The target is the low-complexity protein from Scytonema hofmannii.

Target sequence: MEADFTGANLNGVHLANANVGLATFNRASMRQICLQYALFINGYCKDALLEEANLTGAELAGFLFFGSCLNRAVLRKVKADNTGFNRAMMVQADLQGGSFVGATFNKADLTQANLTSGDFSQADFREAKLDGVNWDDTLLKDALFDPRV

Starting binder sequence: QKKEILERTTQAPAGLTQAELLKEALILVSKVILEVADKDGDDKAVAALLEVQKALYRASQQPNDSGDVEIKVGDVVATVKQSGEITIRVKVN

Structure prediction before any mutation:
Amino acid sequence: MEADFTGANLNGVHLANANVGLATFNRASMRQICLQYALFINGYCKDALLEEANLTGAELAGFLFFGSCLNRAVLRKVKADNTGFNRAMMVQADLQGGSFVGATFNKADLTQANLTSGDFSQADFREAKLDGVNWDDTLLKDALFDPRV
Amino acid sequence: QKKEILERTTQAPAGLTQAELLKEALILVSKVILEVADKDGDDKAVAALLEVQKALYRASQQPNDSGDVEIKVGDVVATVKQSGEITIRVKVN
């Protein structure tokens, strides 16, 4: 579905299992949206509000959350390889058990996020805020971090 | 108003079908979108890149056995060669 939801109010909408690939959600309000197991492949979501969104099991490959707010969102067990979270706010987000191979988190705020049991191989965390991240059982092969100073 | 050229090239693995090459191109165009968006103030370039992304996605769903693929929207050109060489070129402010 290639719909344009720019600026839409989708708070609390139930879109579990929906195919929203190629959709645009720029500046949409999607607080507490239910997107469990949705297909978000290769879409764009600039500066959207996704606080407390439920994305459990969603397929996000290649989707772009540039500058979006995902604070306290649930991204458990997502398939998010090559997904962009650049400049996203992801404070206390739950990414447990997800696949984020090659995903980008440049300049993202992951303060207190739960990354446990996730695969972040080749992910790019340069310039991200990582204070209080839970890394238990996380795969990090070839992940990029700021140089130690 | 000055424009800069941003060009990114990647080499996909050998042996991919056209549909698979187009999916690799989608990964590269997404990275270019993120990079251009980060430069502030070039919403026109981002919009053109998004149209290229849509075109690449549609092509990946209905591939043909033709050779190279080229998609041009505004100041953006995407080239997907059968060799696996994939190039995104965009003029940015």

Nothing here was measured in a laboratory: the structures are computed, and each effect was called from the interface score of a structure prediction model.

Trial 1 combined three mutations in the starting design, which served as the first baseline: S30I and L34T in helix 1, and V46W in helix 2. The modelled interface deteriorated. In the baseline, the binder's Ser30 hydrogen-bonded to the backbone of the target's Gly62, Leu34 packed against Leu64 and Asn86, and Val46 packed against Tyr44. With the mutations, the model no longer placed any of the three reliably. One plausible factor is that Thr34 offers less greasy surface to Leu64 than leucine did, but the three changes cannot be separated. The baseline was kept.

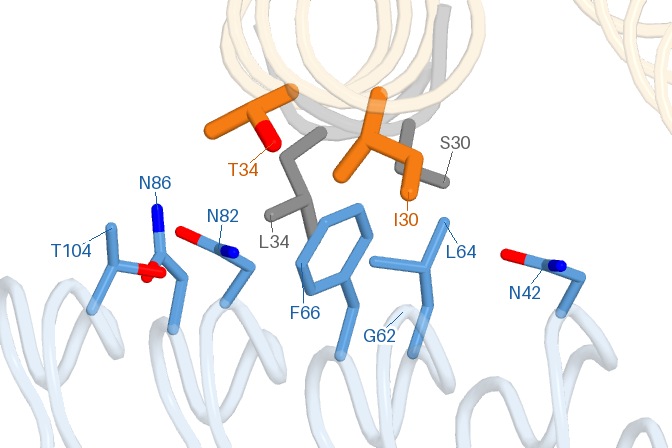
Close-up of L34T and S30I, with the old side chains gray, the new ones orange and target residues including Asn42, Gly62, Leu64 and Asn86 blue. Each close-up shows one of several predicted models, with close polar atoms joined by dashes; only those that persist from model to model count as bonds in the text.

Trial 2 paired A48S with Q53T, both in helix 2. Against the baseline, the modelled interface deteriorated. Ala48 had made no steady contact with the target, whereas Gln53 had packed against the target's Asn42. Neither new residue was placed dependably. Threonine is shorter than glutamine, so it may have reached Asn42 less well, though A48S came along and could have contributed. The starting design remained the baseline.

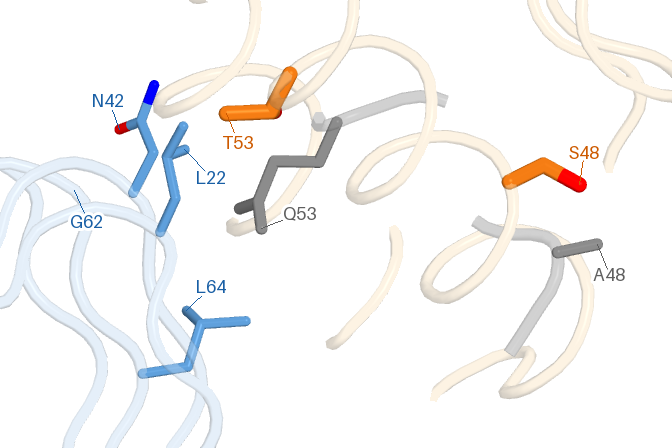
Close-up of Q53T and A48S near the target's Leu22, Asn42, Gly62 and Leu64.

Trial 3 joined D40F, at the end of helix 1, with Q53A in helix 2. The result was a large deterioration of the modelled interface. Asp40 had no steady partner on the target, and Gln53 again gave up its packing on Asn42. The model settled on no reliable position for either replacement. Alanine is small and has no polar group in its side chain, which would fit a loss beside Asn42, but D40F was not tested apart from it. The baseline did not change.

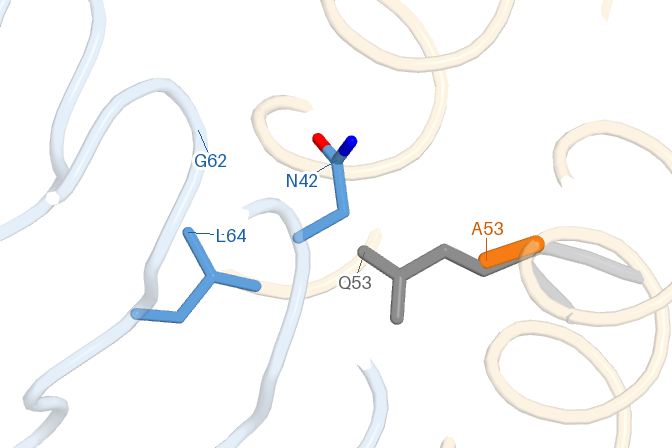
Close-up of Q53A, laid onto the earlier design's position, near the target's Asn42, Gly62 and Leu64.

Trial 4 made a single mutation, A37L, in helix 1. The modelled interface held about level with the baseline. Ala37 had packed on the target's Phe66, and so did Leu37. Elsewhere, the binder's Ile33 lost its packing on Tyr44. Perhaps the larger nonpolar side chain gained about as much as that loss cost. With no improvement to carry forward, Ala37 stayed.

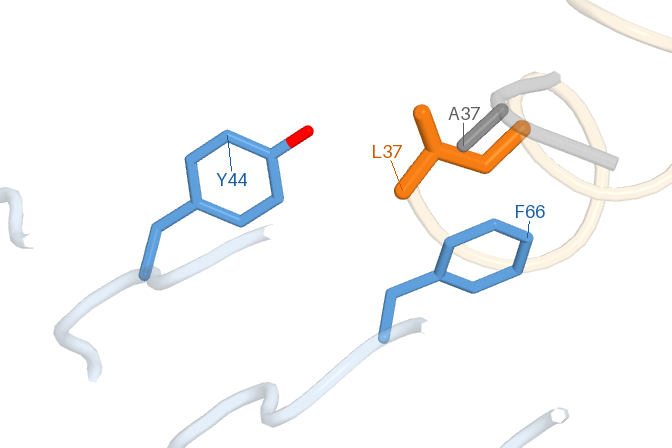
Close-up of A37L near the target's Tyr44 and Phe66.

Trial 5 changed one residue in helix 2, Q53R. The modelled interface improved greatly. Where Gln53 had only packed on Asn42, the side chain of Arg53 hydrogen-bonded to the backbone of Asn42, Gly43 and Gly62, while packing on Asn42 and Leu64. The binder's Leu26 lost its packing on Asn42, evidently a small price. Arginine is long and can form several hydrogen bonds at once, which probably suits these exposed backbone groups. The design with Arg53 became the new baseline.

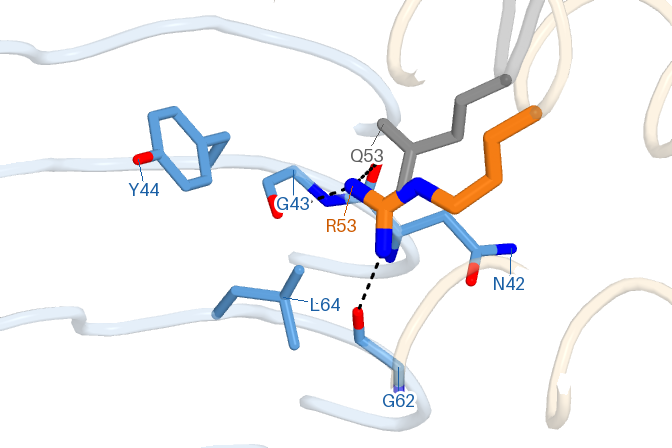
Close-up of Q53R near the target's Asn42, Gly43, Tyr44, Gly62 and Leu64.

Trial 6 brought together A37I in helix 1 with V46S and R53K in helix 2. Measured against the new baseline, the modelled interface deteriorated severely. Ile37 still packed on Phe66, but Ser46 lost the contact that Val46 had made with Tyr44. Lys53 kept its packing on Asn42 and one hydrogen bond, to the backbone of Gly62, while those to Asn42 and Gly43 disappeared. Ile33 also lost Tyr44, and Lys54 gained packing on Leu22. Lysine shares arginine's positive charge but has fewer hydrogen-bonding groups, a likely part of the loss, although the trial does not isolate it. Arg53 was retained.

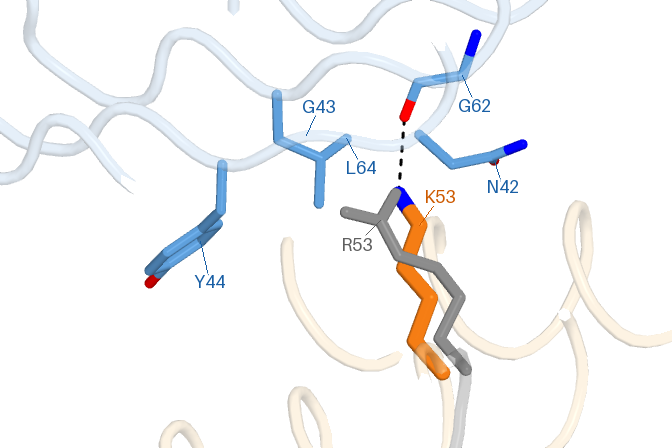
Close-up of R53K near the target's Asn42, Gly43, Tyr44, Gly62 and Leu64.

Trial 7 tested R53T alone. The modelled interface became far worse. All of Arg53's baseline contacts, the three backbone hydrogen bonds and the packing on Asn42 and Leu64, were replaced by a threonine the model could not position with any certainty. Because nothing else changed, the loss belongs to this substitution. Threonine is probably too short to do arginine's work here. The baseline stood.

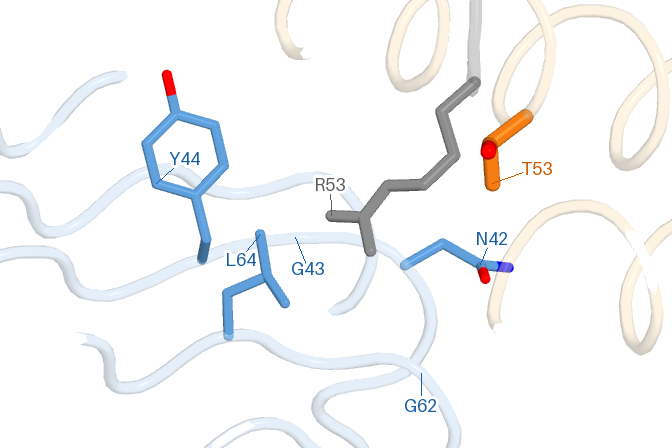
Close-up of R53T near the target's Asn42, Gly43, Tyr44, Gly62 and Leu64.

Trial 8 combined I27L and L34F in helix 1 with L50K in helix 2. A large deterioration of the modelled interface followed. In the baseline, Ile27 packed on the target's Asn82, Leu34 on Leu64, Phe66 and Asn86, and Leu50 on Tyr44. None of the replacements was placed dependably. Putting a charged lysine where a nonpolar leucine had met an aromatic ring may have hurt, but the other two mutations could share the blame. The baseline was unchanged.

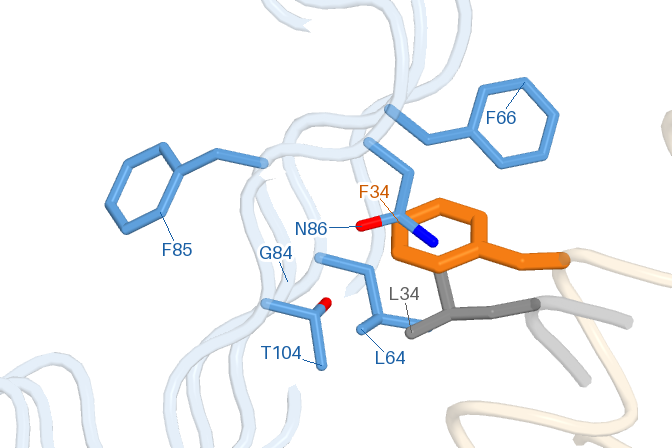
Close-up of L34F near the target's Leu64, Phe66, Asn86 and Thr104.

Trial 9 comprised G41S, in the loop between the helices, and L50F and K54F in helix 2. The modelled interface again deteriorated by a wide margin. Phe50 actually touched more of the target than Leu50 had: it packed on Asn42, Gly43, Tyr44 and Leu64, and its backbone hydrogen-bonded to Asn42. Phe54 packed on Leu22. However, the binder shifted, and helix 1 lost Ile27's packing on Asn82, Ser30's on Leu64 and Ile33's on Tyr44. Two bulky aromatic rings may have forced that shift, so local gains did not amount to a better whole. The baseline carried on.

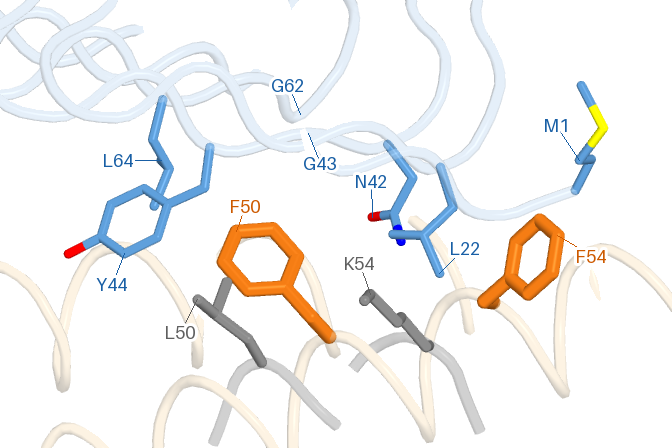
Close-up of L50F and K54F near the target's Leu22, Asn42, Gly43, Tyr44 and Leu64.

Trial 10 grouped three neighbouring mutations: D40F at the end of helix 1, G41D in the loop and D43E at the start of helix 2. The modelled interface improved. Phe40, like Asp40, made no steady contact. Asp41 formed a salt bridge with the target's Lys46, where Gly41 had made only slight contact. Asp43 had held that salt bridge before; Glu43 now touched Arg27 and Lys46 only lightly. A negative charge opposite Lys46 was thus preserved, now from the loop, and this may have helped, but the trial cannot divide the credit. All three mutations entered the new baseline.

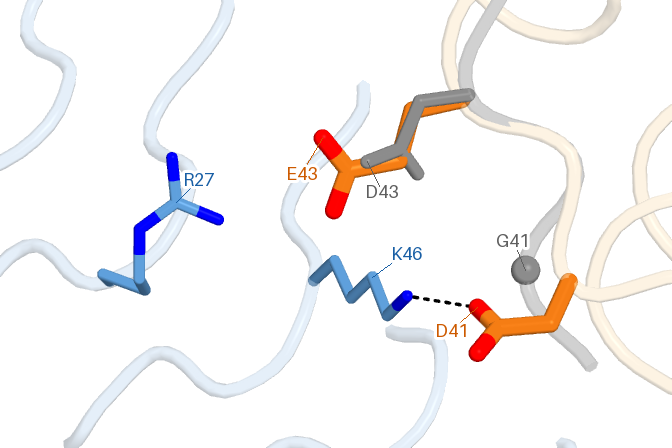
Close-up of D43E and G41D near the target's Arg27 and Lys46.

Trial 11 made one mutation in helix 2, L50M. On this baseline, the modelled interface deteriorated. Leu50 had packed on the target's Tyr44, and Met50 did the same. Both side chains are nonpolar and of similar size, and the listed contacts do not explain the drop. Leu50 was kept.

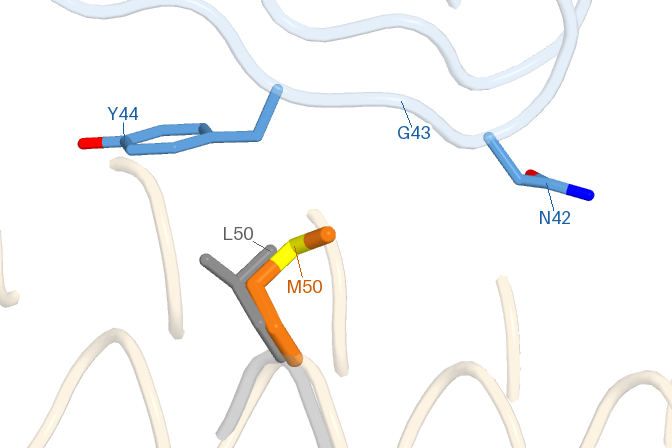
Close-up of L50M near the target's Asn42, Gly43 and Tyr44.

Trial 12 joined L34H in helix 1 with Y57L in helix 2. The modelled interface worsened greatly. His34 still packed on Leu64 but lost Phe66 and Asn86, and Leu57 lost the packing that Tyr57 had made on Leu22. The binder shifted, and Ile27, Ser30 and Ile33 lost their contacts with Asn82, Leu64 and Tyr44. New polar contacts, from Arg53 to Asn42 and from Lys54 to Glu2, did not compensate. Histidine is more polar than leucine, perhaps a poor match for Leu64 and Phe66. The baseline remained.

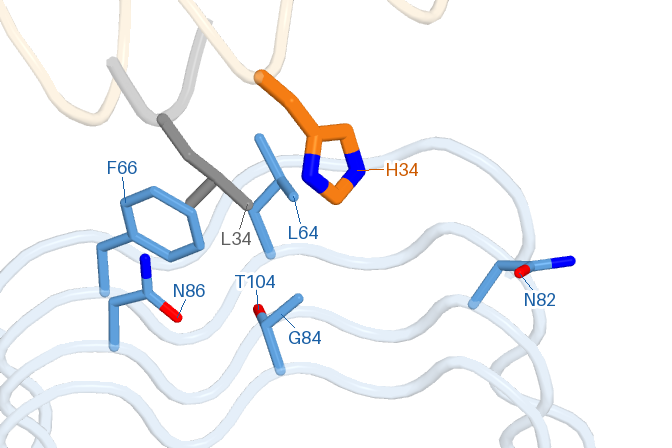
Close-up of L34H near the target's Leu64, Phe66, Asn82 and Asn86.

Trial 13 introduced Q18R in helix 1. The modelled interface was essentially unchanged. Neither Gln18 nor Arg18 made a steady contact with the target, so an added positive charge there probably had little to act on. The baseline kept Gln18.

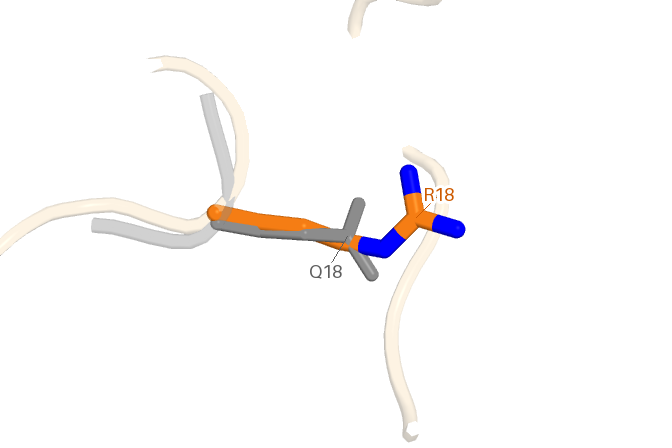
Close-up of Q18R, with no target residue close enough to be drawn.

Trial 14 put A14K, in the loop before helix 1, together with L50M and A55I in helix 2. The modelled interface deteriorated. Positions 14 and 55 had no steady target contact before or after, and Met50 packed on Tyr44 just as Leu50 had. The drop echoes that of L50M alone, but the contacts offer no explanation, and the other two mutations may have added to it. The baseline was not replaced.

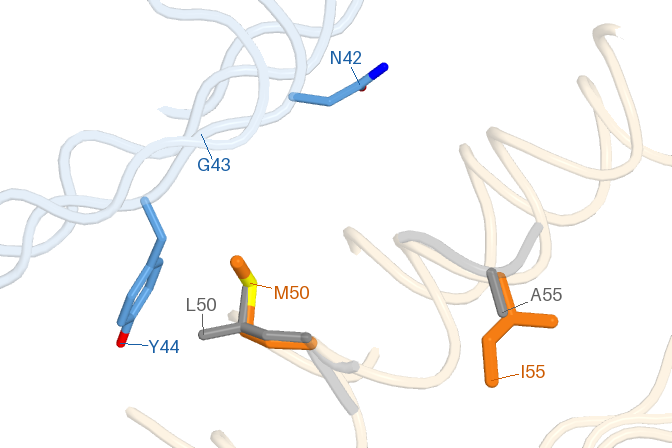
Close-up of L50M and A55I near the target's Asn42, Gly43 and Tyr44.

Trial 15 lengthened one acidic side chain in helix 1, D38E. The modelled interface deteriorated. Glu38 retained the salt bridges with the target's Arg87 and Lys107 and the packing on Phe66, and it added packing on Arg87. What vanished was the hydrogen bond from residue 38's own backbone to Arg87. Since the charge was the same, the extra length may have disturbed a close fit. Asp38 stayed in the baseline.

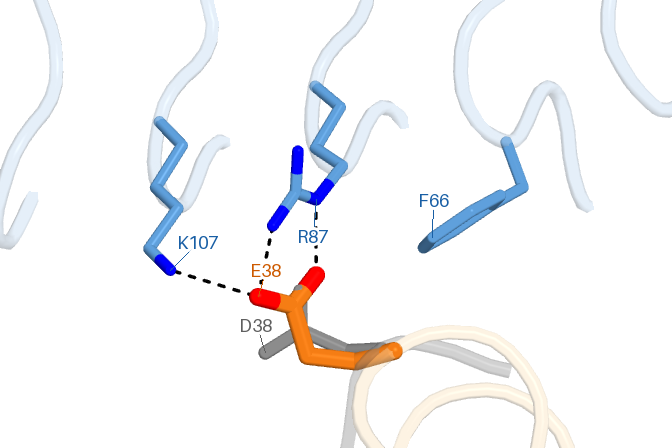
Close-up of D38E near the target's Phe66, Arg87 and Lys107.

Trial 16 combined S30H in helix 1 with Y57R and R58Y in helix 2. The modelled interface suffered a large deterioration. His30 packed on Asn82 rather than Leu64, Arg57 lost Leu22 and only grazed Asn42, and Tyr58 could not replace Arg58's salt bridge with the target's Glu2. The binder moved, costing Ile27, Ile33 and Leu34 their packing on Asn82, Tyr44 and Leu64, while Glu43 gained contacts with Asn26 and Lys46. Tyrosine lacks the positive charge needed to pair with Glu2, one likely factor among several. The baseline was retained.

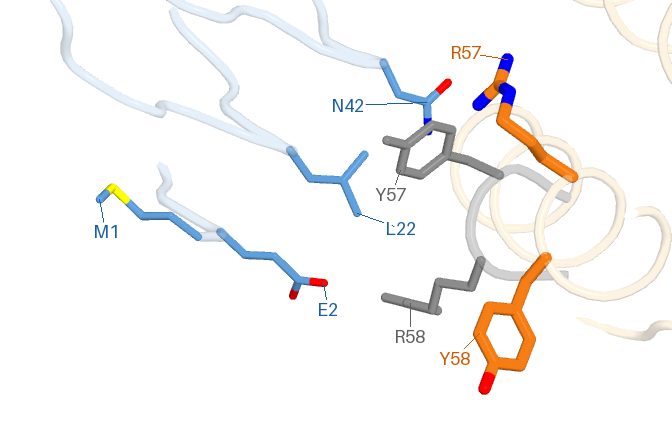
Close-up of Y57R and R58Y near the target's Glu2, Leu22 and Asn42.

Trial 17 paired A14K, in the loop before helix 1, with V73I in the second strand. The modelled interface stayed about the same. Neither position had a steady contact with the target before or after, which probably explains why these changes mattered so little. The baseline was left as it was.

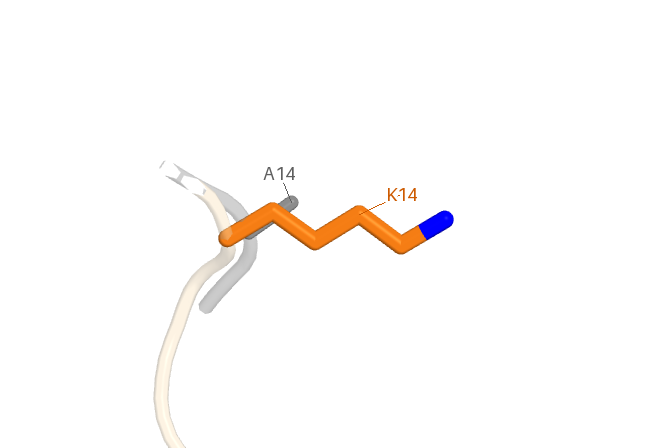
Close-up of A14K, with no target residue close enough to be drawn.

Trial 18 combined V29N in helix 1 with L50M in helix 2. The modelled interface improved. Residue 29 had no steady target contact as valine or asparagine. Met50 packed on Gly43 as well as Tyr44. Arg53 gained a hydrogen bond to Asn42's side chain but lost the one to Gly43's backbone and its packing on Leu64. L50M alone had been harmful on this same baseline, so the gain depended on V29N, either by itself or in partnership with Met50; the contacts do not show how. Both mutations were carried forward.

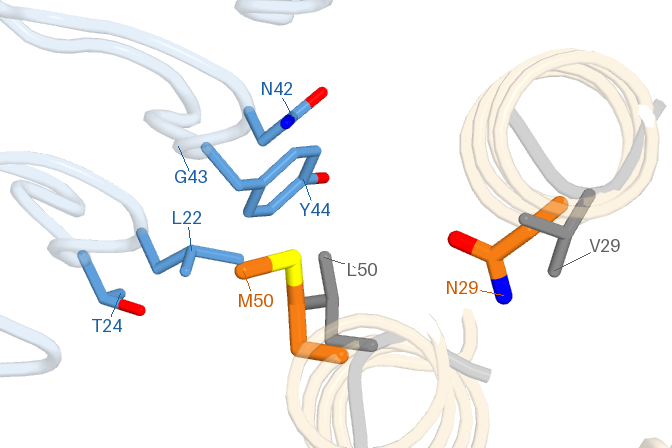
Close-up of L50M and V29N near the target's Leu22, Asn42, Gly43 and Tyr44.

That design, with Asn29, Phe40, Asp41, Glu43, Met50 and Arg53, was the best overall, and its modelled interface was far better than the starting design's.

Final binder sequence: QKKEILERTTQAPAGLTQAELLKEALILNSKVILEVADKFDDEKAVAALMEVRKALYRASQQPNDSGDVEIKVGDVVATVKQSGEITIRVKVN

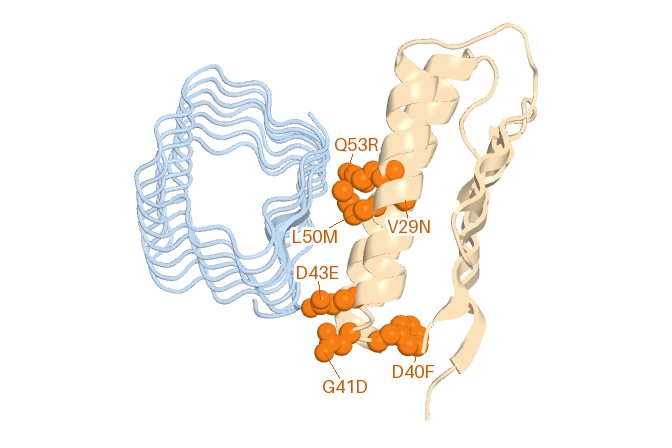
The whole final complex, with the target pale blue, the binder pale orange and the side chains that differ from the start shown as orange spheres.

Taken together, the predictions favor a binder that meets this target's nonpolar strand residues with nonpolar side chains and its loops with well-placed polar and charged ones. Position 53 is the clearest case: arginine, hydrogen-bonding to the loop backbone around Asn42 and Gly62, far outperformed glutamine and threonine in single changes, and the trials containing alanine or lysine there also fared badly.

In helix 1, Ile33, Leu34 and Ala37 cover Tyr44, Leu64 and Phe66. Leucine at 37 was equally acceptable, while threonine, phenylalanine and histidine at 34 appeared only in losing combinations. Asp38 is favored over glutamate for Arg87 and Lys107. Acidic residues at 41 and 43 suit Lys46, with Glu43 also reaching Arg27 in the final model, though their separate worth is untested.

In helix 2, Val46 and a nonpolar residue at 50 face Tyr44; methionine at 50 paid off only alongside Asn29. Tyr57 against Leu22 and Arg58 against Glu2 are worth keeping, although their replacements were never tested singly. The predictions advise against short side chains at 53, and they give reason for caution about bulky aromatics at 50 and 54 and about any change that shifts helix 1 off Asn82, Leu64 and Tyr44. Changes far from the target, such as Q18R, can be expected to do little.